The target is the bacterial ATP synthase epsilon chain: MANTLKLEIVTPSAVVYSEDVSLVALPGRQGDMGIYPNHVPLMTKVAAGEVEVTRDGQKEMLAVGEGFAEVTGDRVSILTDMAALEADIDEAKAEEALKAAEDRLKGESLSDEQVIAAEAAAAAALAQLKVKRRNR

The starting nanobody, numbered sequentially along its chain: EVQLVESGGGLVQPGGSLRLSCAASGFTISDYIMSWVRQAPGKGLEWVSYIFGGVGLTNYADSVKGRFTISRDNSKNTLYLQMNSLRAEDTASYYCARLSFRSGGFDVWGQGTLVTVSS

The predicted pose of the binder on its target:
């Protein structure tokens, strides 16, 4: 009867996080969601933003892009285009990514799909900056 | 030009097995969350299973866990659903669908393939 759940955060190229944790706070469409052990299965949209994980009484922060969370009994899987631990975020690179996405949005003749992609890239970069620049 | 085409449905007896295929074109299936979703006659849509990422992370609805296996062949850009120990309640049209991170929902659907489990 452990009061933990398995959290996995997965991108197309890698499993970025895989640990037993006591609490996960996800960025949701209507605000952050808390997910505790033994939560009822749920698949829901995850906004780009900050993921706060509590493990052994310590908090860890990750930045994620838009994606989905699948929640089952003792397991949460976050499926996303981008995920980065706070320690692995390069603030200068995230700033460059945000500017590149913003410059792309100023471009000519963007399709709706290209606009959506550039906005998602900007949101992911902003999530990284928010994580790196937080006071706790 | 993005398309999903399902095949492999049919009539099968309870306890039997069936393998569904979903051929994808216009995109690479390993870059997306690919799902099977089913609809029983007169009922709403029910999510069945998904597969995602290069490592092939999978999950299943409780109603099918242990009986159904989602898989894919990336060289053929094809998604599969192996259905074993079929029950009457598995009777449904089965759709493969692509989830989009950007739209937040299923943005590409196949036409569906009917599975009837009946004695």
């Amino acid at each position: 009867m452990a009061n933990t759940l398995k959290l996995e955060i997965v991108t197309p190229s890698a499993v970025v996080y895989s640990e037993d944790v006591s609490l996960v706070a996800l960025p949701g469409r209507q605000g952050d969601m808390g997910i505790y052990p033994n939560h009822v299965p749920l698949m829901t949209k995850v906004a780009a933003g900050e993921v706060e994980v509590t493990r052994d009484g310590q908090k860890e922060m990750l930045a994620v892009g838009e994606g989905f969370a699948e929640v089952t009994g003792d397991r949460v899987s976050i499926l996303t285009d981008m995920a980065a631990l706070e320690a692995d975020i390069d603030e200068a690179k995230a700033e460059e990514a945000l500017k590149a996405a913003e410059d792309r949005l100023k471009g000519e003749s963007l399709s709706d799909e290209q606009v959506i992609a550039a906005e998602a890239a900007a949101a992911a970069a902003l999530a990284q900056l928010k994580v790196k620049r937080r006071n706790r | 030009e993005v398309q999903l085409v399902e095949s492999g449905g049919g009539l099968v007896q309870p306890g039997g097995s069936l393998r569904l295929s979903c051929a994808a074109s216009g995109f690479t299936i390993s870059d997306y969350i690919m799902s099977w979703v089913r609809q029983a006659p007169g009922k709403g849509l029910e999510w069945v299973s998904y597969i995602f990422g290069g490592v092939g992370l999978t999950n299943y609805a409780d109603s099918v866990k242990g009986r159904f296996t989602i898989s894919r062949d990336n060289s053929k850009n094809t998604l599969y659903l192996q259905m074993n120990s079929l029950r009457a309640e598995d009777t449904a049209s089965y759709y493969c669908a692509r989830l989009s991170f950007r739209s937040g929902g299923f943005d590409v659907w196949g036409q569906g393939t009917l599975v009837t489990v009946s004695s």

Every structure here comes from a model, and every effect on binding is predicted from those structures rather than measured.

## Trial 1

We make the replacements I29L, G54A and L57A together and get a poorer predicted binder. In the starting design, CDR2's G54 shares a backbone hydrogen bond with target P12 and L57 rests against target V10, while CDR1's I29 has no steady contact. Shortening L57 may cost hydrophobic packing, but the variant has no reliable pose, and we cannot single out one replacement.

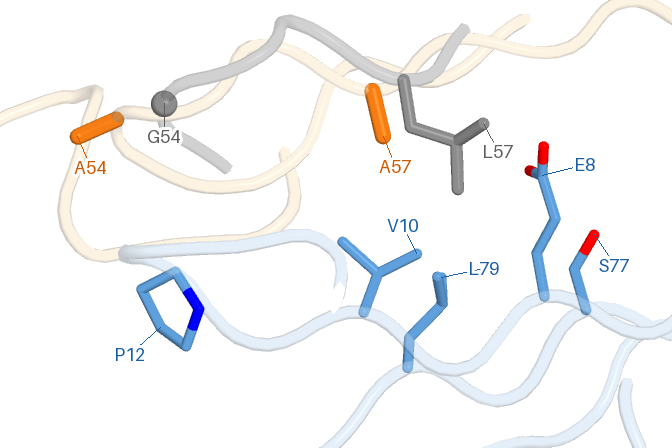
L57A and G54A with target V10, P12 and L79, showing old side chains in gray, new ones in orange and target residues in blue. In every panel, a dashed line is a polar contact in that particular model; the text follows the consensus of the predictions, so the two can differ.

## Trial 2

R102G, in CDR3, makes a poorer predicted binder. The arginine leans on I116 in a target helix, whereas the glycine variant cannot be placed with confidence. Removing the side chain plausibly gives up that packing and loosens the loop.

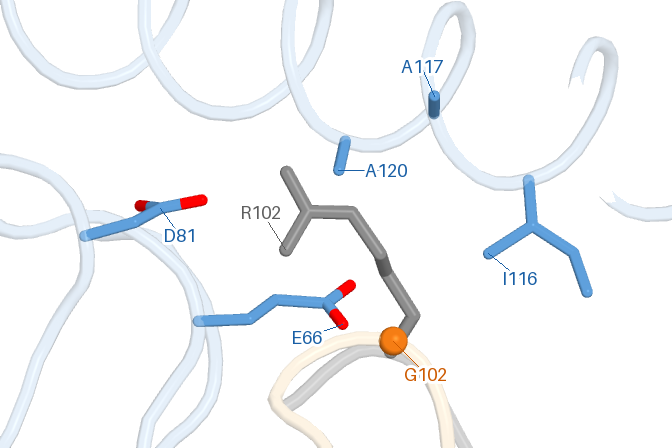
R102G with target E66, D81 and I116.

## Trial 3

With F52Y in CDR2, the nanobody is a poorer predicted binder. F52 lies against target V10, T11, P12 and L79, a largely nonpolar patch. No dependable pose emerges for tyrosine, whose hydroxyl may be costly to bury there.

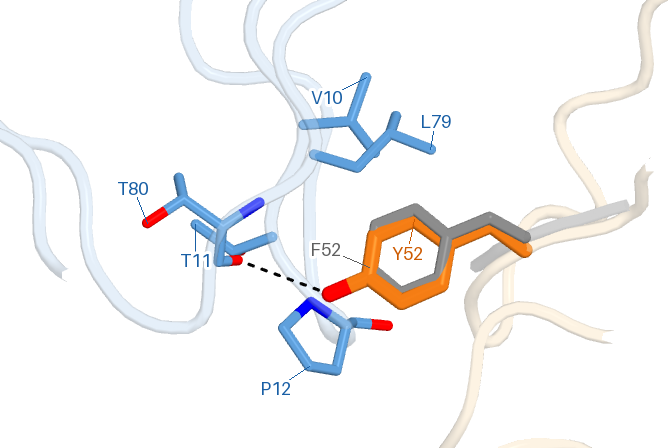
F52Y with target V10, T11, P12 and L79.

## Trial 4

Next comes G104W in CDR3, a poorer predicted binder than the incumbent. The glycine only grazes target K45 and F68. The variant's placement is uncertain, but tryptophan may need more room than this spot offers.

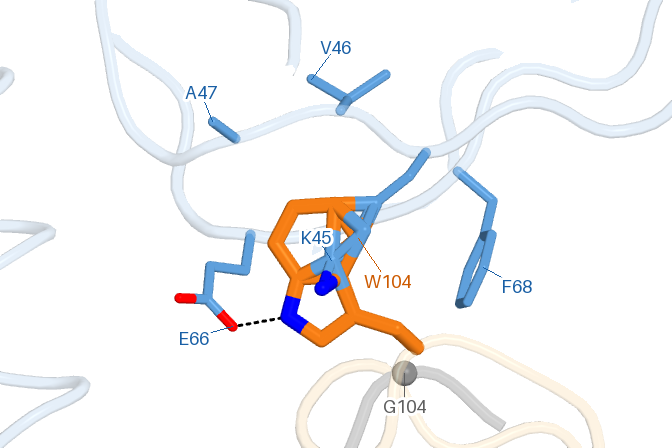
G104W with target K45, E66 and F68.

## Trial 5

F52W yields a poorer predicted binder, with no trustworthy pose. Tryptophan, like tyrosine, adds bulk and a polar group, which suggests that the patch around target V10, P12 and L79 prefers phenylalanine's plain ring.

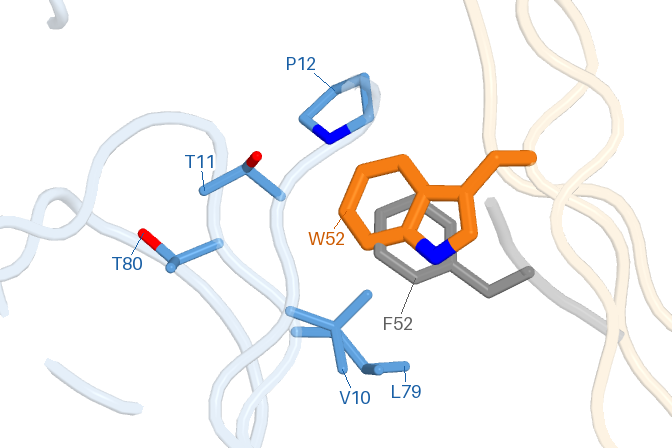
F52W with target V10, T11, P12 and L79.

## Trial 6

R102H is a better predicted binder and becomes the incumbent. Histidine packs against target I116, as arginine did, so the contacts alone don't explain the gain. Perhaps a compact, mostly uncharged ring suits this hydrophobic neighbor better than a long charged chain, while supplying packing that glycine cannot.

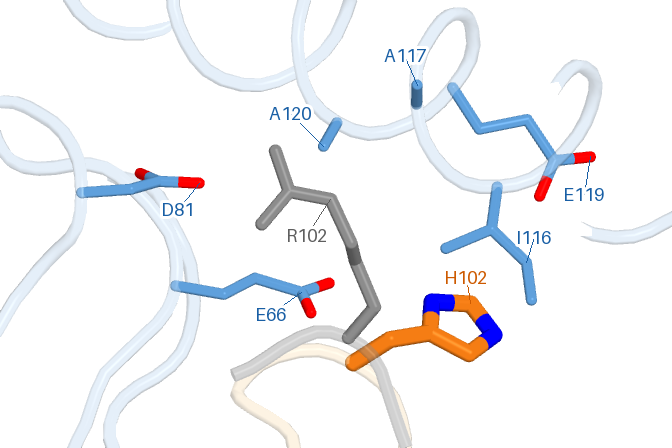
R102H with target E66, D81, I116 and E119.

## Trial 7

Combining L57A, F101L and S103A produces a far poorer predicted binder, with no convincing pose. In the incumbent, L57 touches target V10 and L79, and CDR3's F101 spreads across target E66, G67, F68, L79, T80 and D81, while S103 just brushes target K45. Shrinking both hydrophobic side chains probably strips away packing, though their separate effects are unknown.

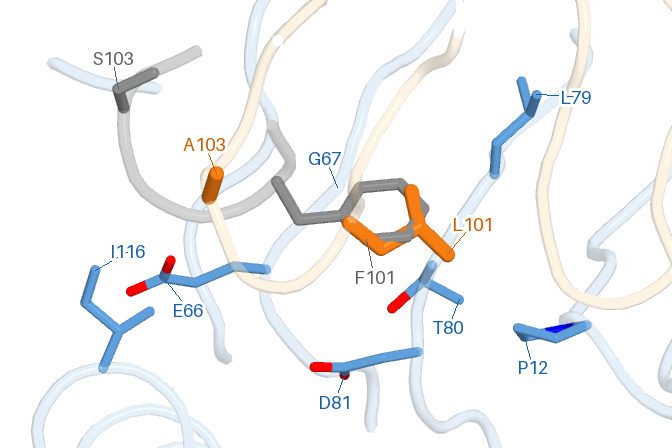
F101L and S103A with target E66, G67, L79, T80 and D81.

## Trial 8

G54A by itself gives a better predicted binder, and we carry it forward. Alanine keeps the backbone hydrogen bond to target P12 and adds packing against neighboring S13. Its methyl group seems to fill a little space beside that target loop. Trial 1's loss may therefore have come from the other replacements, although the background differed.

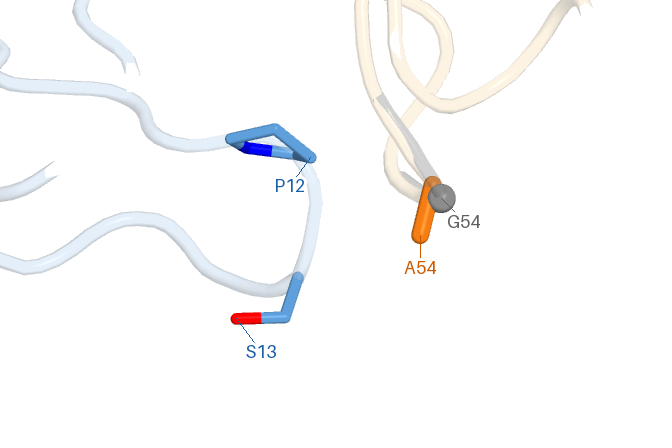
G54A with target P12 and S13.

## Trial 9

Y50H, F101Y and G104V together make a far poorer predicted binder. The incumbent's Y50, in CDR2, packs against target M43, E70 and L79 and hydrogen-bonds to E70. F101 has its broad contact plus a backbone hydrogen bond to target K45, and G104 sits at the fringe. Lost packing at binder position 50 or crowding in CDR3 could be responsible, but without a credible pose we cannot tell.

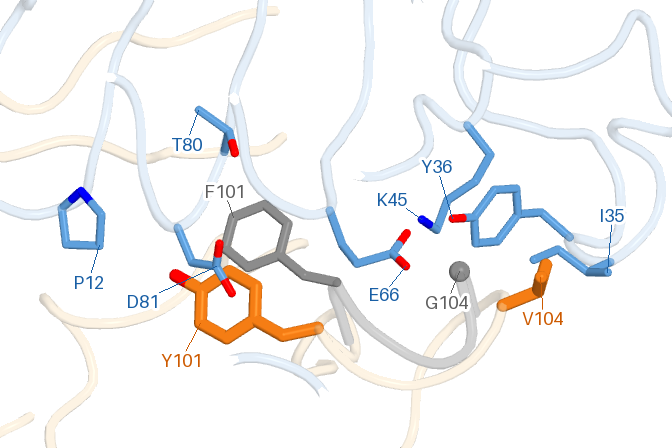
F101Y and G104V, laid onto the earlier design's pose, with target K45, E66, T80 and D81.

## Trial 10

D31L, in CDR1, is neither a better nor a poorer predicted binder, so the incumbent stays. Leucine packs against target P12, which aspartate only skimmed, and binder L57 regains contact with target V10. Extra contacts evidently need not improve the prediction.

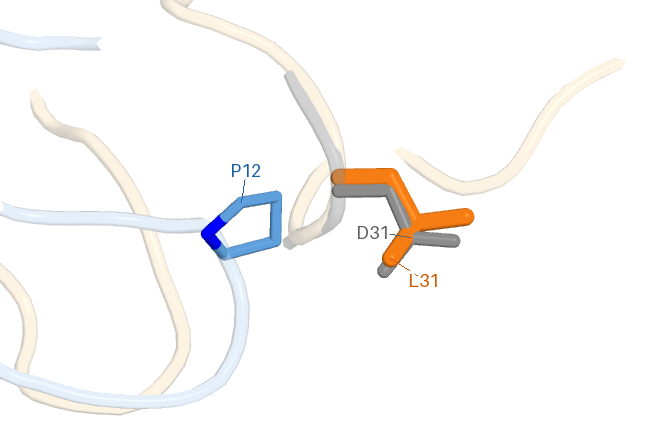
D31L with target P12.

## Trial 11

From G53R in CDR2 we get a far poorer predicted binder that settles into no clear pose. The glycine lightly touches target T11 and P12, between binder F52 and A54, which both engage that stretch. A long charged side chain may crowd it, or the loop may need glycine's flexibility.

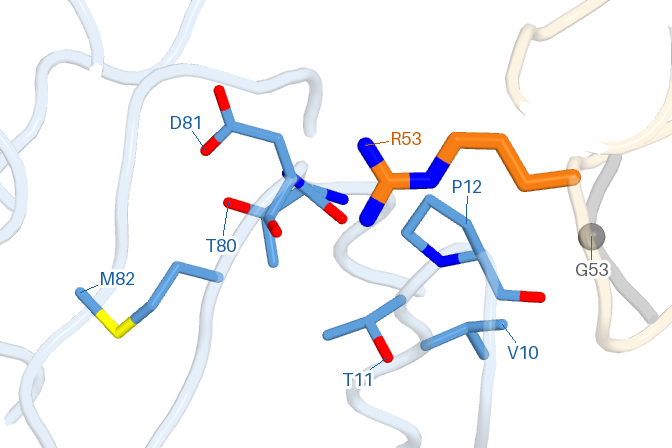
G53R, laid onto the earlier design's pose, with target T11, P12, T80 and D81.

## Trial 12

The variant carrying Y50F, L57E and F106W is a far poorer predicted binder, and its pose is unresolved. Phenylalanine cannot make Y50's hydrogen bond to target E70, and glutamate puts a charge where L57 meets hydrophobic target L79. CDR3's F106 has no lasting target contact to lose. Any of these replacements could contribute.

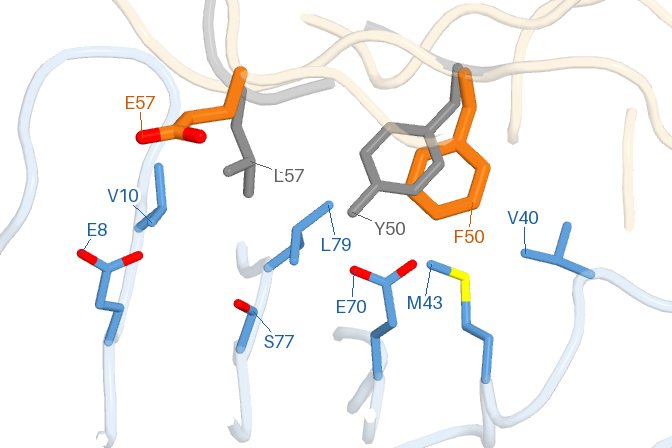
Y50F and L57E, laid onto the earlier design's pose, with target V10, M43, E70 and L79.

## Trial 13

Y50D alone leaves us with a far poorer predicted binder and no reliable pose. It removes the ring that covers target M43 and L79, and swaps a hydrogen-bond donor for a negative charge near target E70. Both changes look unfavorable in this background.

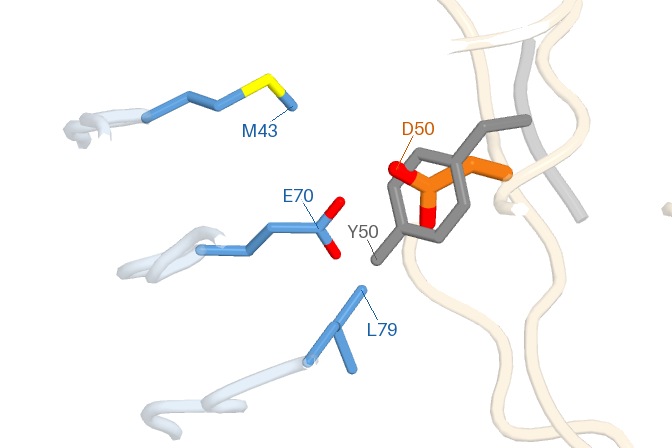
Y50D with target M43, E70 and L79.

## Trial 14

F52Y, now on the incumbent carrying H102 and A54, is a poorer predicted binder. This time we have a pose: tyrosine keeps the packing on target V10, T11, P12 and L79 and adds a hydrogen bond to the backbone of target T80. That bond may not repay the cost of taking the hydroxyl out of water.

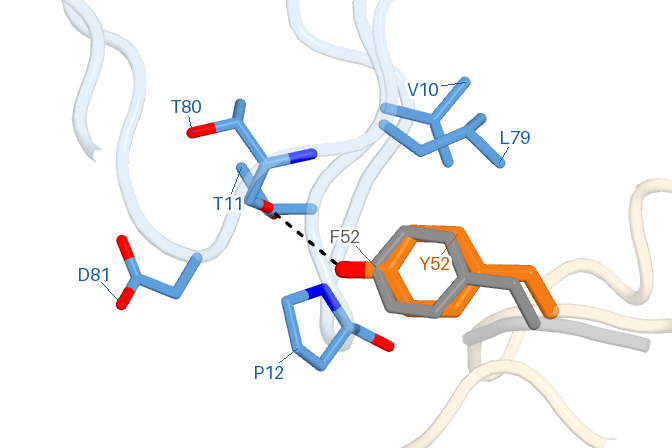
F52Y with target V10, P12, L79 and T80.

## Trial 15

Together, I33V, Y50D and V55I give a better predicted binder, our new incumbent. In CDR1, V33 keeps target L79 but loses F68, and in CDR2, I55 packs on target V15 as valine did. D50 gives up tyrosine's packing and hydrogen bond and sits near the like charge of target E70.

Elsewhere, binder framework residue W47 gains contact with target M43, and binder T58 makes a backbone hydrogen bond to target R75. The backbone bond to target K45 passes from binder F101 to H102, and binder L57 loses target L79.

Since Y50D alone did so badly on the same incumbent, one or both companion replacements must change the outcome. Perhaps they let the interface resettle, with W47 taking over at M43. We cannot conclude that aspartate itself helps.

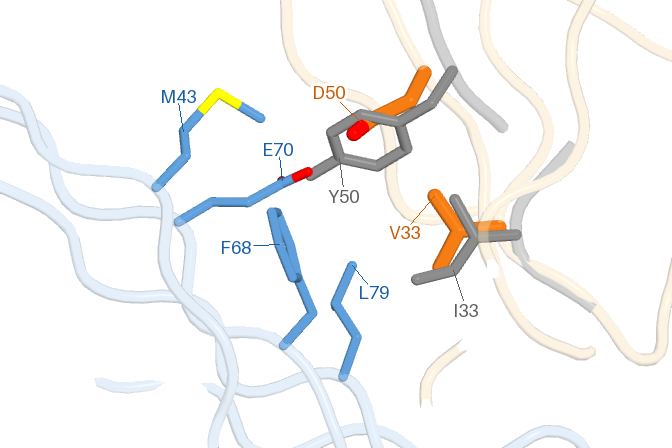
Y50D and I33V with target M43, F68, E70 and L79.

## Trial 16

With I29L, L57T and S103Q, we have a far poorer predicted binder, and the pose shifts. Binder position 29 stays out of steady contact, and T57 still touches target V10, though with a smaller, more polar side chain. Q103 loses serine's backbone hydrogen bond to target R29, and binder A54 slips off target S13. These losses may explain the drop, but no single replacement can be blamed.

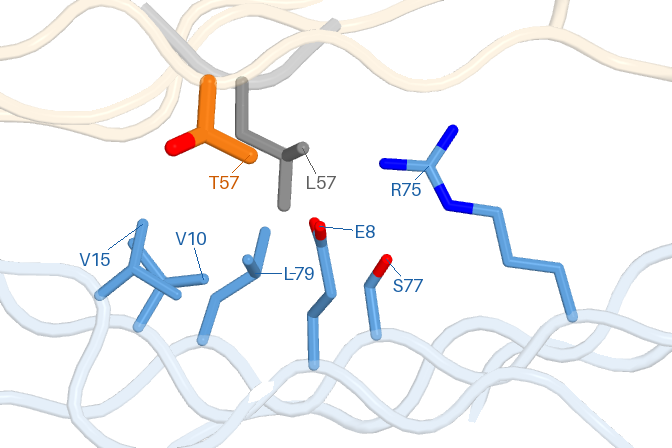
L57T with target E8, V10, R75 and L79.

## What the predictions favor

The best design is trial 15's, carrying I33V, Y50D, G54A, V55I and R102H: EVQLVESGGGLVQPGGSLRLSCAASGFTISDYVMSWVRQAPGKGLEWVSDIFGAIGLTNYADSVKGRFTISRDNSKNTLYLQMNSLRAEDTASYYCARLSFHSGGFDVWGQGTLVTVSS

It is a far better predicted binder than the start, with a moderately confident modelled interface.

The predictions favor hydrophobic cover for the target's strands. On the binder, that means phenylalanine at 52 against target V10, P12 and L79, and F101 across target E66 to F68 and L79 to D81. Around them, binder V33 meets target L79, W47 meets M43, I55 meets V15, L57 meets V10 and L99 meets F68. F101 and L57 look worth keeping, though they were only replaced in combinations.

Beside the target's P12 loop, the favored binder residues are small: glycine at 53 and alanine at 54. Against target I116, histidine at 102 does better than arginine or glycine. Binder N59 hydrogen-bonds to target E70, and backbone hydrogen bonds link binder A54, T58, H102 and S103 to target P12, R75, K45 and R29, respectively.

The predictions argue against tyrosine or tryptophan at binder position 52, arginine at 53 and tryptophan at 104. Aspartate at 50 is favored only in the company of V33 and I55, so it needs to be judged together with the rest of the interface.

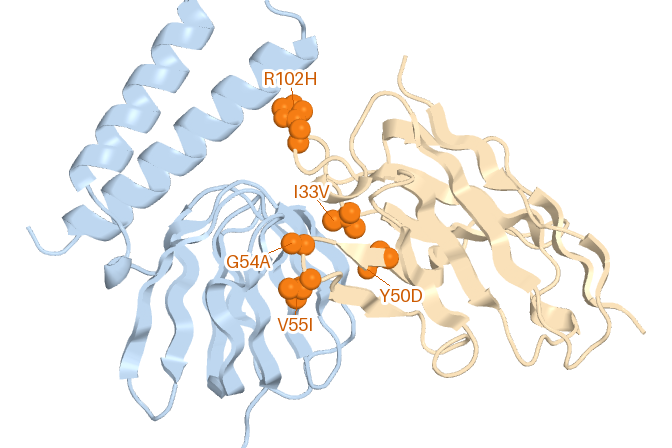
The whole final complex, with the target pale blue, the binder pale orange and the side chains that differ from the start as orange spheres.